Engineer: The target is a bacterial periplasmic heavy metal sensor: MQQQRTIGLKPEQRTTITRAIQEFQTKVLDLQWQMQDETQRLTELLDKPAVDQTAALAQIDKLLAVERDVKRAHIGLLIQIKNNLTADQQARLRQVSSP

The starting antibody Fv is: VH: DVQLQESGPSLVKPSQTLSLTCSVTGDSLLSPIWSWIRKFPGNRLEYMGFVIGNIFTEYNPSLKSRISITRDTSKNQYYLDLNSVTTEDTATYYCANNALIYWGQGTLVTVSA VL: DIVLTQSPATLSVTPGNSVSLSCRASQSIDNYLHWYQQKSHESPRLLIKYASSRMSGIPSRFSGSGSGTDFTLSINSVETEDFGMYFCQQVLELLPTFGGGTKLEIK

In silico complex, binder last:
Amino acid sequence: MQQQRTIGLKPEQRTTITRAIQEFQTKVLDLQWQMQDETQRLTELLDKPAVDQTAALAQIDKLLAVERDVKRAHIGLLIQIKNNLTADQQARLRQVSSP
Amino acid sequence: DVQLQESGPSLVKPSQTLSLTCSVTGDSLLSPIWSWIRKFPGNRLEYMGFVIGNIFTEYNPSLKSRISITRDTSKNQYYLDLNSVTTEDTATYYCANNALIYWGQGTLVTVSA
Amino acid sequence: DIVLTQSPATLSVTPGNSVSLSCRASQSIDNYLHWYQQKSHESPRLLIKYASSRMSGIPSRFSGSGSGTDFTLSINSVETEDFGMYFCQQVLELLPTFGGGTKLEIK
Repeated sequence: MQQQRTIGLKPEQRTTITRAIQEFQTKVLDLQWQMQDETQRLTELLDKPAVDQTAALAQIDKLLAVERDVKRAHIGLLIQIKNNLTADQQARLRQVSSP
Repeated sequence: DVQLQESGPSLVKPSQTLSLTCSVTGDSLLSPIWSWIRKFPGNRLEYMGFVIGNIFTEYNPSLKSRISITRDTSKNQYYLDLNSVTTEDTATYYCANNALIYWGQGTLVTVSA
Repeated sequence: DIVLTQSPATLSVTPGNSVSLSCRASQSIDNYLHWYQQKSHESPRLLIKYASSRMSGIPSRFSGSGSGTDFTLSINSVETEDFGMYFCQQVLELLPTFGGGTKLEIK
């Protein structure tokens, strides 16, 4: 494994990235809590002796909407971080990535 | 749904490198932030560091000269390397994701001559 | 650096009684504090997010309060499955850190 090297953030870059991560984690915790709740509701529907397919598929749609929002938040965070880095900093990070 | 599993040696000799793997199943787009945490004998938790995608890492300052956290996107795996271990690095090691909602089961690593 | 001090280090209680666990921060962290439970041979479990918001599936006997520097986890009518370690974690800084923990044990 290659050793990860520090990319040398300026204080203002560090502050901006910290804020972006905090905002992301706040949003993701709420979404993941909702995803757990909607999953539990789906489990309850599927546990019935006679399963209501229309209700179960509607519940899947709710779960998928939450997953979409998590994925959008994820990509948004990556973009915010990447756009705060210099081209040189980005190049150094690529050297430690595996194909 | 996301599941995590730590793997690696349970015994490492002093001065060697401790290398662990976190294997992730499920949709990796649900979990952009991956962390390593360890629990010492005596029940103290230490947050070791994290990686976000393949673009950002941050380490605990107490480990900064010895730690590396990396990712292999093709295998959906995350790695911990801790160099120059001593007996004080004996702990149960966990990988975890996003705000620490999903945790692996943990793997005990003993550093002993 | 934000230091979290948990007290007491050990708390012995008879099931059915209520307890409060303290976490104090060395500087204000607003509501950026999480509470975890860890039972023997298990991974930590997030109980309370952002000082007071209980995670889904966590019994209502668990509650969190406080903001700024002084935080409390309350367990109303402790049950036998509640024994174990309890940790606070600050999430204000980029690198989150844990308090030293409180062991909740049977009296």

Analyst: Every structure here, and the effect of every edit, is inferred from prediction rather than measured.

Engineer: Numbering each chain sequentially, are VH L29I, I55L and F56Y predicted to enhance binding?

Analyst: No, predicted binding is unaltered, so the starting design remains the parent. In CDR-H2, VH L55 adds target K82, while VH Y56 loses target I81. In CDR-H1, the backbone hydrogen bond to target H74 passes from VH 29 to VH 30.

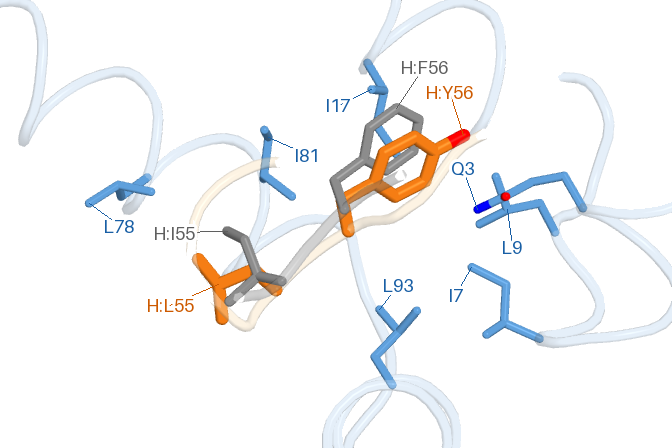
VH F56Y and I55L near target L9, I17, L78 and I81, with old side chains gray, new ones orange and target residues blue. These views use one predicted model apiece and draw its polar contacts as dashes; the text follows the consensus of the predictions, so the two can differ.

Engineer: Is the design with only VH L29I and F56Y predicted to be the better binder?

Analyst: No, predicted comparable, and the parent stays. The pose shifts, taking VH I29 to target M35. VH Y56 keeps target I17 and I81 but trades L9 for Q4.

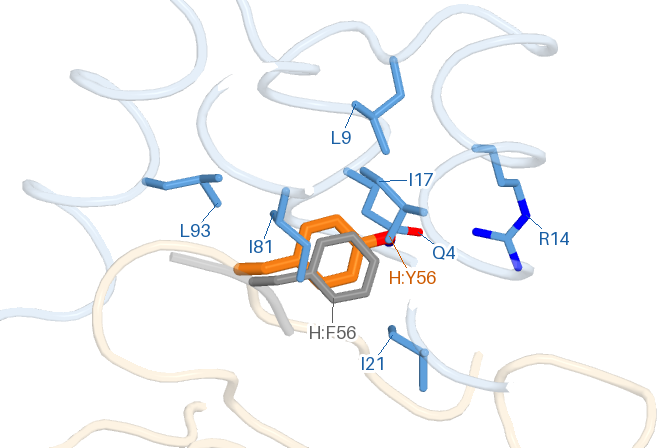
VH F56Y near target Q4, L9, I17 and I81.

Engineer: Do VH L29I and P32A with VL M55F weaken predicted binding?

Analyst: No, it is essentially unchanged, and none is kept. VH I29 has no steady contact, and VH A32 loses target F24 and only grazes H74. In CDR-L2, VL F55 rests against target W33, as methionine does.

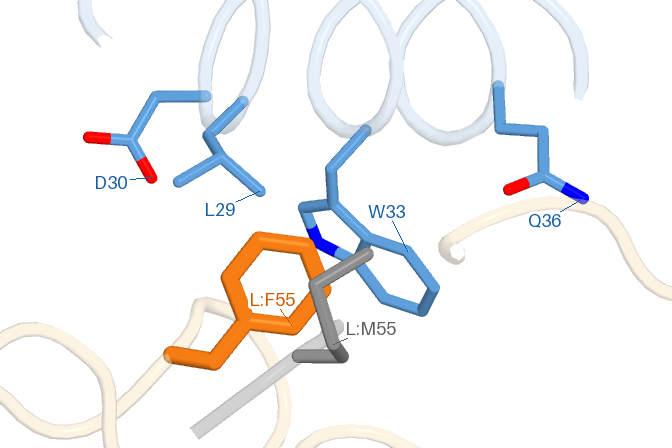
VL M55F beside target L29 and W33.

Engineer: Do VH S28N, I52D and Y59F leave binding intact?

Analyst: No, they severely impair predicted binding, and no reliable pose emerges. The parent's VH I52 sits against target I21, L77 and I81, while the other two positions hardly engage. Burying a charge in that hydrophobic patch is the likely cause, though I52D is not tried alone.

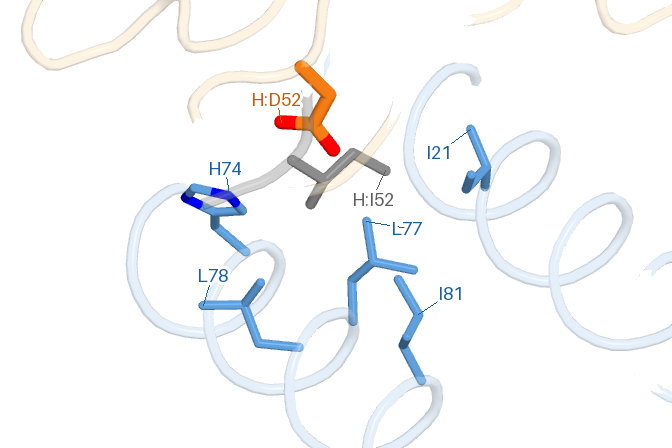
VH I52D with target I21, L77 and I81.

Engineer: Do VH P32L and F56W enhance binding?

Analyst: Yes, they enhance predicted binding, and this becomes the parent. In a shifted pose, VH L32 keeps target H74 and trades F24 for L78. The larger ring of VH W56 retains target L9, I17 and I81 and adds Q4 and I21, plausibly filling this mostly hydrophobic patch better.

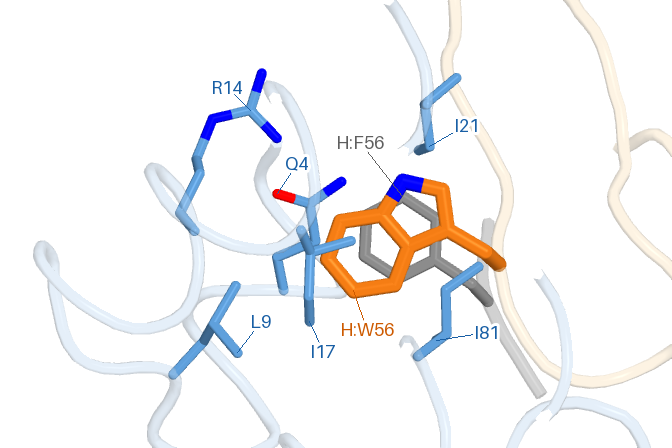
VH F56W among target Q4, L9, I17, I21 and I81.

Engineer: Is the design with VH W56Y and VL L92K predicted to bind better?

Analyst: No, predicted worse. The pose moves, and VH Y56 reaches only target I7 and L9. In CDR-L3, VL K92 preserves the backbone hydrogen bond to target Q22, so losing tryptophan seems the likelier cause.

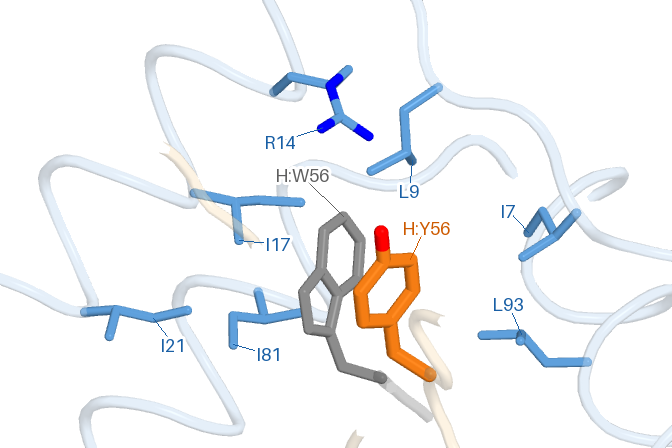
VH W56Y near target I7, L9 and I17.

Engineer: Do VH W56A and E58Y with VL E93T make a weaker binder?

Analyst: Yes, predicted far weaker, with an altered pose. VH A56 retains only target L9, and VH Y58 replaces the salt bridge to target R14 with a hydrogen bond and packing. VL 93 is peripheral either way. Both VH losses could contribute.

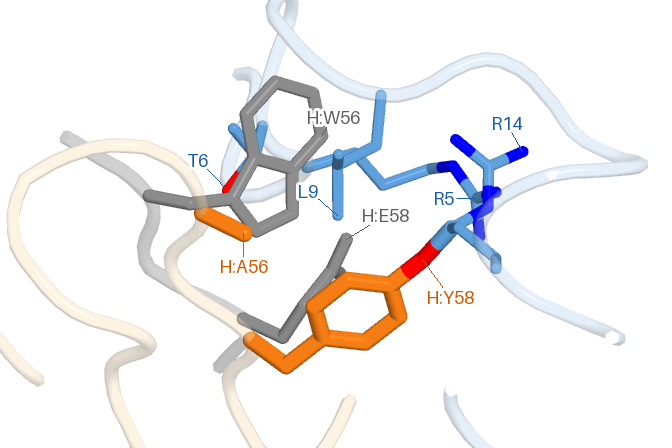
VH W56A and E58Y near target L9 and R14, with the old binder laid onto the new pose.

Engineer: Does VH D27F leave binding intact?

Analyst: No, it impairs predicted binding. This CDR-H1 aspartate forms a salt bridge with target K71, despite lying near the like-charged E67. Phenylalanine lies against both, which apparently does not repay the lost charge pair.

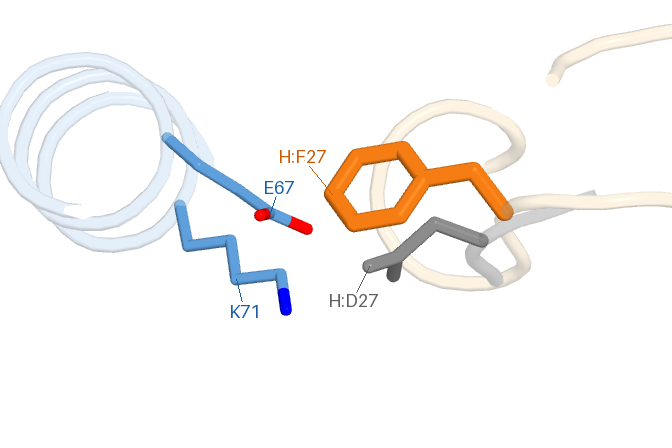
VH D27F beside target E67 and K71.

Engineer: Does the reversion VH L32P enhance binding?

Analyst: No, predicted binding is unaltered, and leucine stays. Proline keeps target H74 and swaps L78 back for F24. This suggests that VH F56W supplies most of the pair's earlier gain.

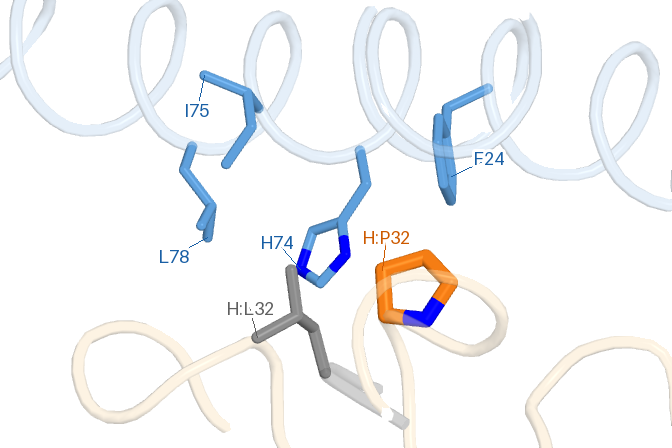
VH L32P near target F24, H74 and L78.

Engineer: Is the design with VH I33L and A99L predicted to be the better binder?

Analyst: No, predicted comparable, so neither is kept. VH L33 adds target L77, and VH L99 in CDR-H3 extends from target L29 to Q25, V28 and Q32. The contacts do not explain why this extra packing brings no gain.

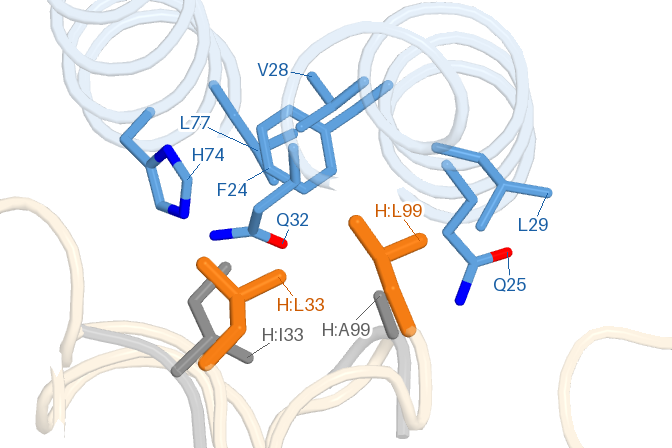
VH A99L and I33L near target F24, Q25, L29, Q32 and L77.

Engineer: Does VH A99N make a weaker binder?

Analyst: No, a stronger one in the prediction, and it becomes the parent. Asparagine still meets target L29 and adds hydrogen bonds to the Q25 backbone and to Q32. Leucine reaches the same residues without a gain, so the amide's polar bonds probably matter more than bulk.

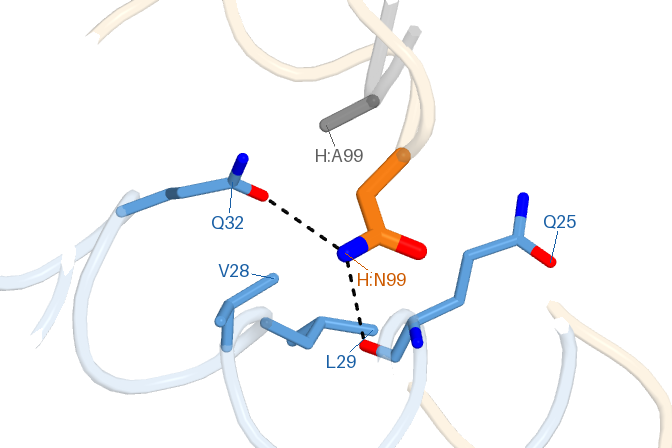
VH A99N among target Q25, L29 and Q32.

Engineer: Does VH I55L leave binding intact?

Analyst: Yes, predicted binding is essentially untouched, and the parent stays. Both isomers lie against target L78 and I81, which seem indifferent to where the side chain branches.

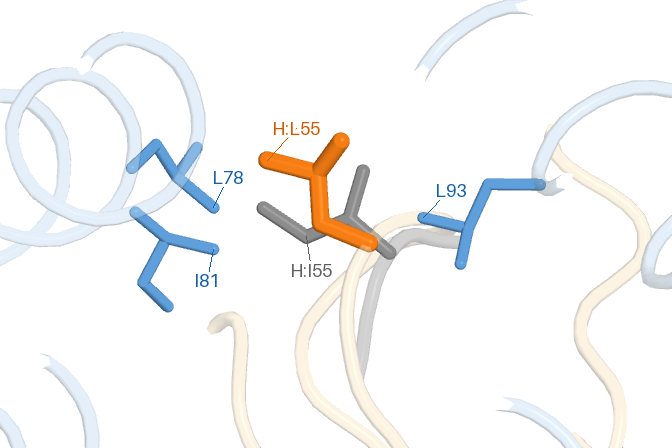
VH I55L beside target L78 and I81.

Engineer: Do VH T57L and VL S56V enhance binding?

Analyst: No, they greatly reduce predicted binding. The pose shifts, and the backbone hydrogen bond from VH 57 moves from target Q4 to Q3. VL V56 loses serine's hydrogen bonds to target W33. Each edit removes a hydroxyl, and either could be responsible.

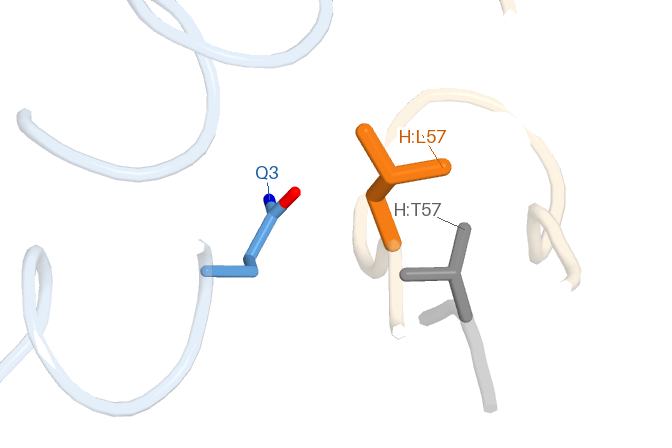
VH T57L beside target Q3.

Engineer: Is the design with VH L29I and N99G predicted to bind better?

Analyst: No, predicted worse. VH I29 keeps target K71 and I75 but loses its backbone bond to H74. VH G99 gives up the hydrogen bonds to target Q25 and Q32. Earlier designs tolerate VH L29I, making glycine the likelier cause.

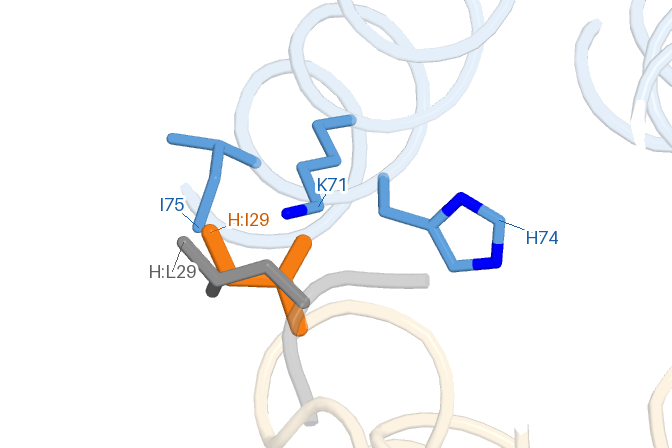
VH L29I near target K71, H74 and I75.

Engineer: Does VH L30F make a weaker binder?

Analyst: Yes, predicted weaker. The ring keeps target M35 and V70 but leaves E67 and K71 for L31 and Q32. In this parent, it may not fit where leucine sits.

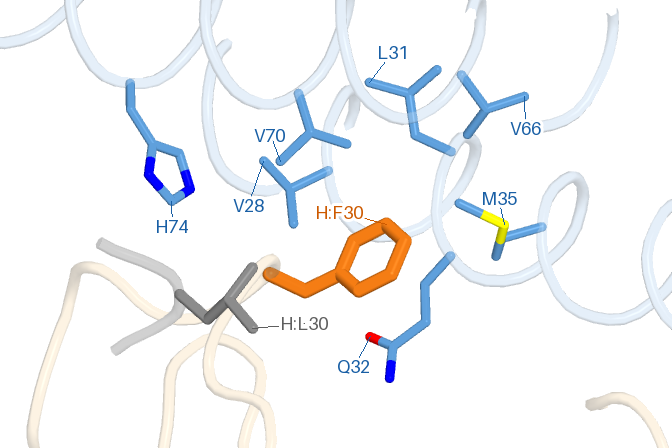
VH L30F near target L31, Q32, M35 and V70, with the old binder laid onto the new pose.

Engineer: Do VH L29H and L30F with VL M55W leave binding intact?

Analyst: Yes, and they improve predicted binding, giving a new parent. VL W55 keeps target L29 and W33, adds Q32 and hydrogen-bonds to Q36. VH F30 now holds leucine's contacts with target M35, E67, V70 and K71, while VH H29 only brushes the target and VH D27 loses its salt bridge. Since VH L30F alone is worse, its companions presumably accommodate or outweigh it.

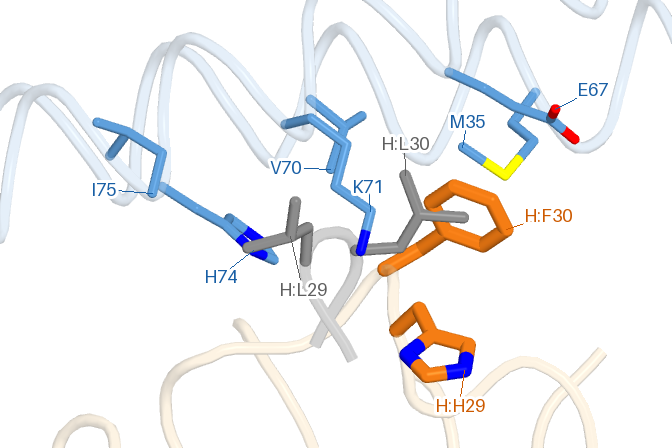
VH L30F and L29H near target M35, E67, V70, K71 and H74.

Engineer: Do VH I55L and T57L with VL R54L enhance binding?

Analyst: No, they sharply reduce predicted binding. VH L55 gains packing but loses its backbone bond to target Q3, and VH L57 loses threonine's side-chain bond to that residue. VL 54 stays marginal. VH T57L appears in two large drops, which casts suspicion on it without isolating it.

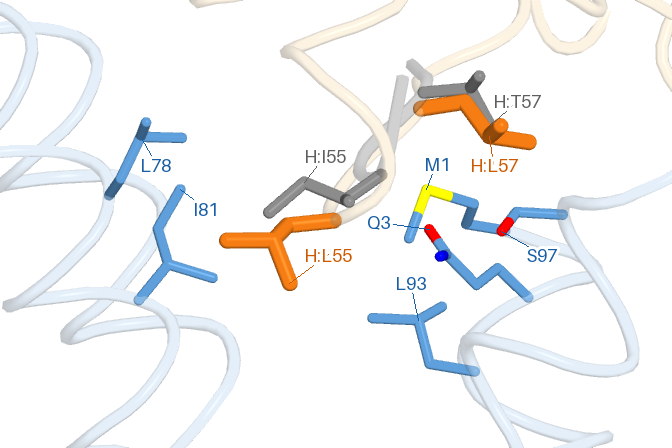
VH I55L and T57L near target Q3, L78, I81 and L93.

Engineer: Is the VL W55L design predicted to be the better binder?

Analyst: No, predicted worse. Leucine only grazes target W33, losing L29, Q32 and the hydrogen bond to Q36. Tryptophan's broad ring and its NH donor appear to suit this surface.

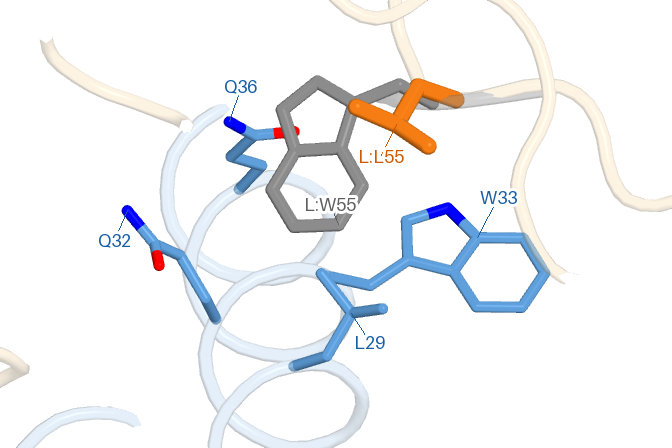
VL W55L near target L29, Q32, W33 and Q36.

Engineer: Which design is best overall?

Analyst: The one carrying VH L29H, L30F, P32L, F56W and A99N with VL M55W, predicted to bind far better than the start: VH: DVQLQESGPSLVKPSQTLSLTCSVTGDSHFSLIWSWIRKFPGNRLEYMGFVIGNIWTEYNPSLKSRISITRDTSKNQYYLDLNSVTTEDTATYYCANNNLIYWGQGTLVTVSA VL: DIVLTQSPATLSVTPGNSVSLSCRASQSIDNYLHWYQQKSHESPRLLIKYASSRWSGIPSRFSGSGSGTDFTLSINSVETEDFGMYFCQQVLELLPTFGGGTKLEIK

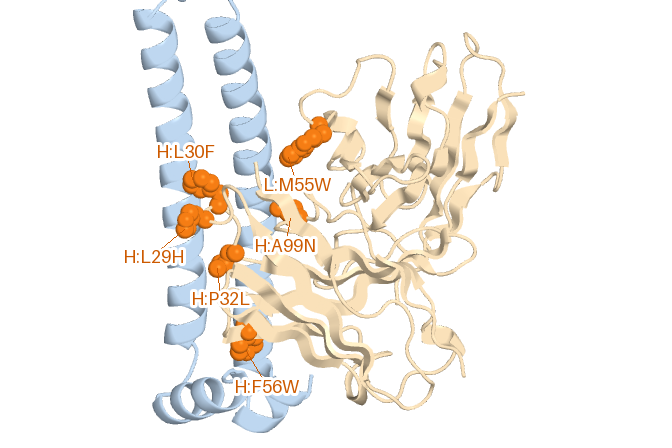
The final complex, with the target pale blue, the binder pale orange and side chains that differ from the start as orange spheres.

Engineer: What does this target want from a binder?

Analyst: The predictions favor tryptophan at two sites: VH 56, against target L9, I17 and I81, and VL 55, against target L29 and W33. They also favor asparagine at VH 99, hydrogen-bonding to target Q25 and Q32.

With less certainty, because the edits come in groups, they favor keeping hydrophobic VH I52, acidic VH E58 opposite target R14, and the small hydroxyl side chains of VH T57 and VL S56. VH 32 accepts proline or leucine, and VH 55 isoleucine or leucine, while phenylalanine at VH 30 depends on the accompanying edits.

They argue against shrinking either tryptophan, putting charge into the hydrophobic patch at VH 52, or trading a salt bridge or hydrogen bond for nonpolar bulk.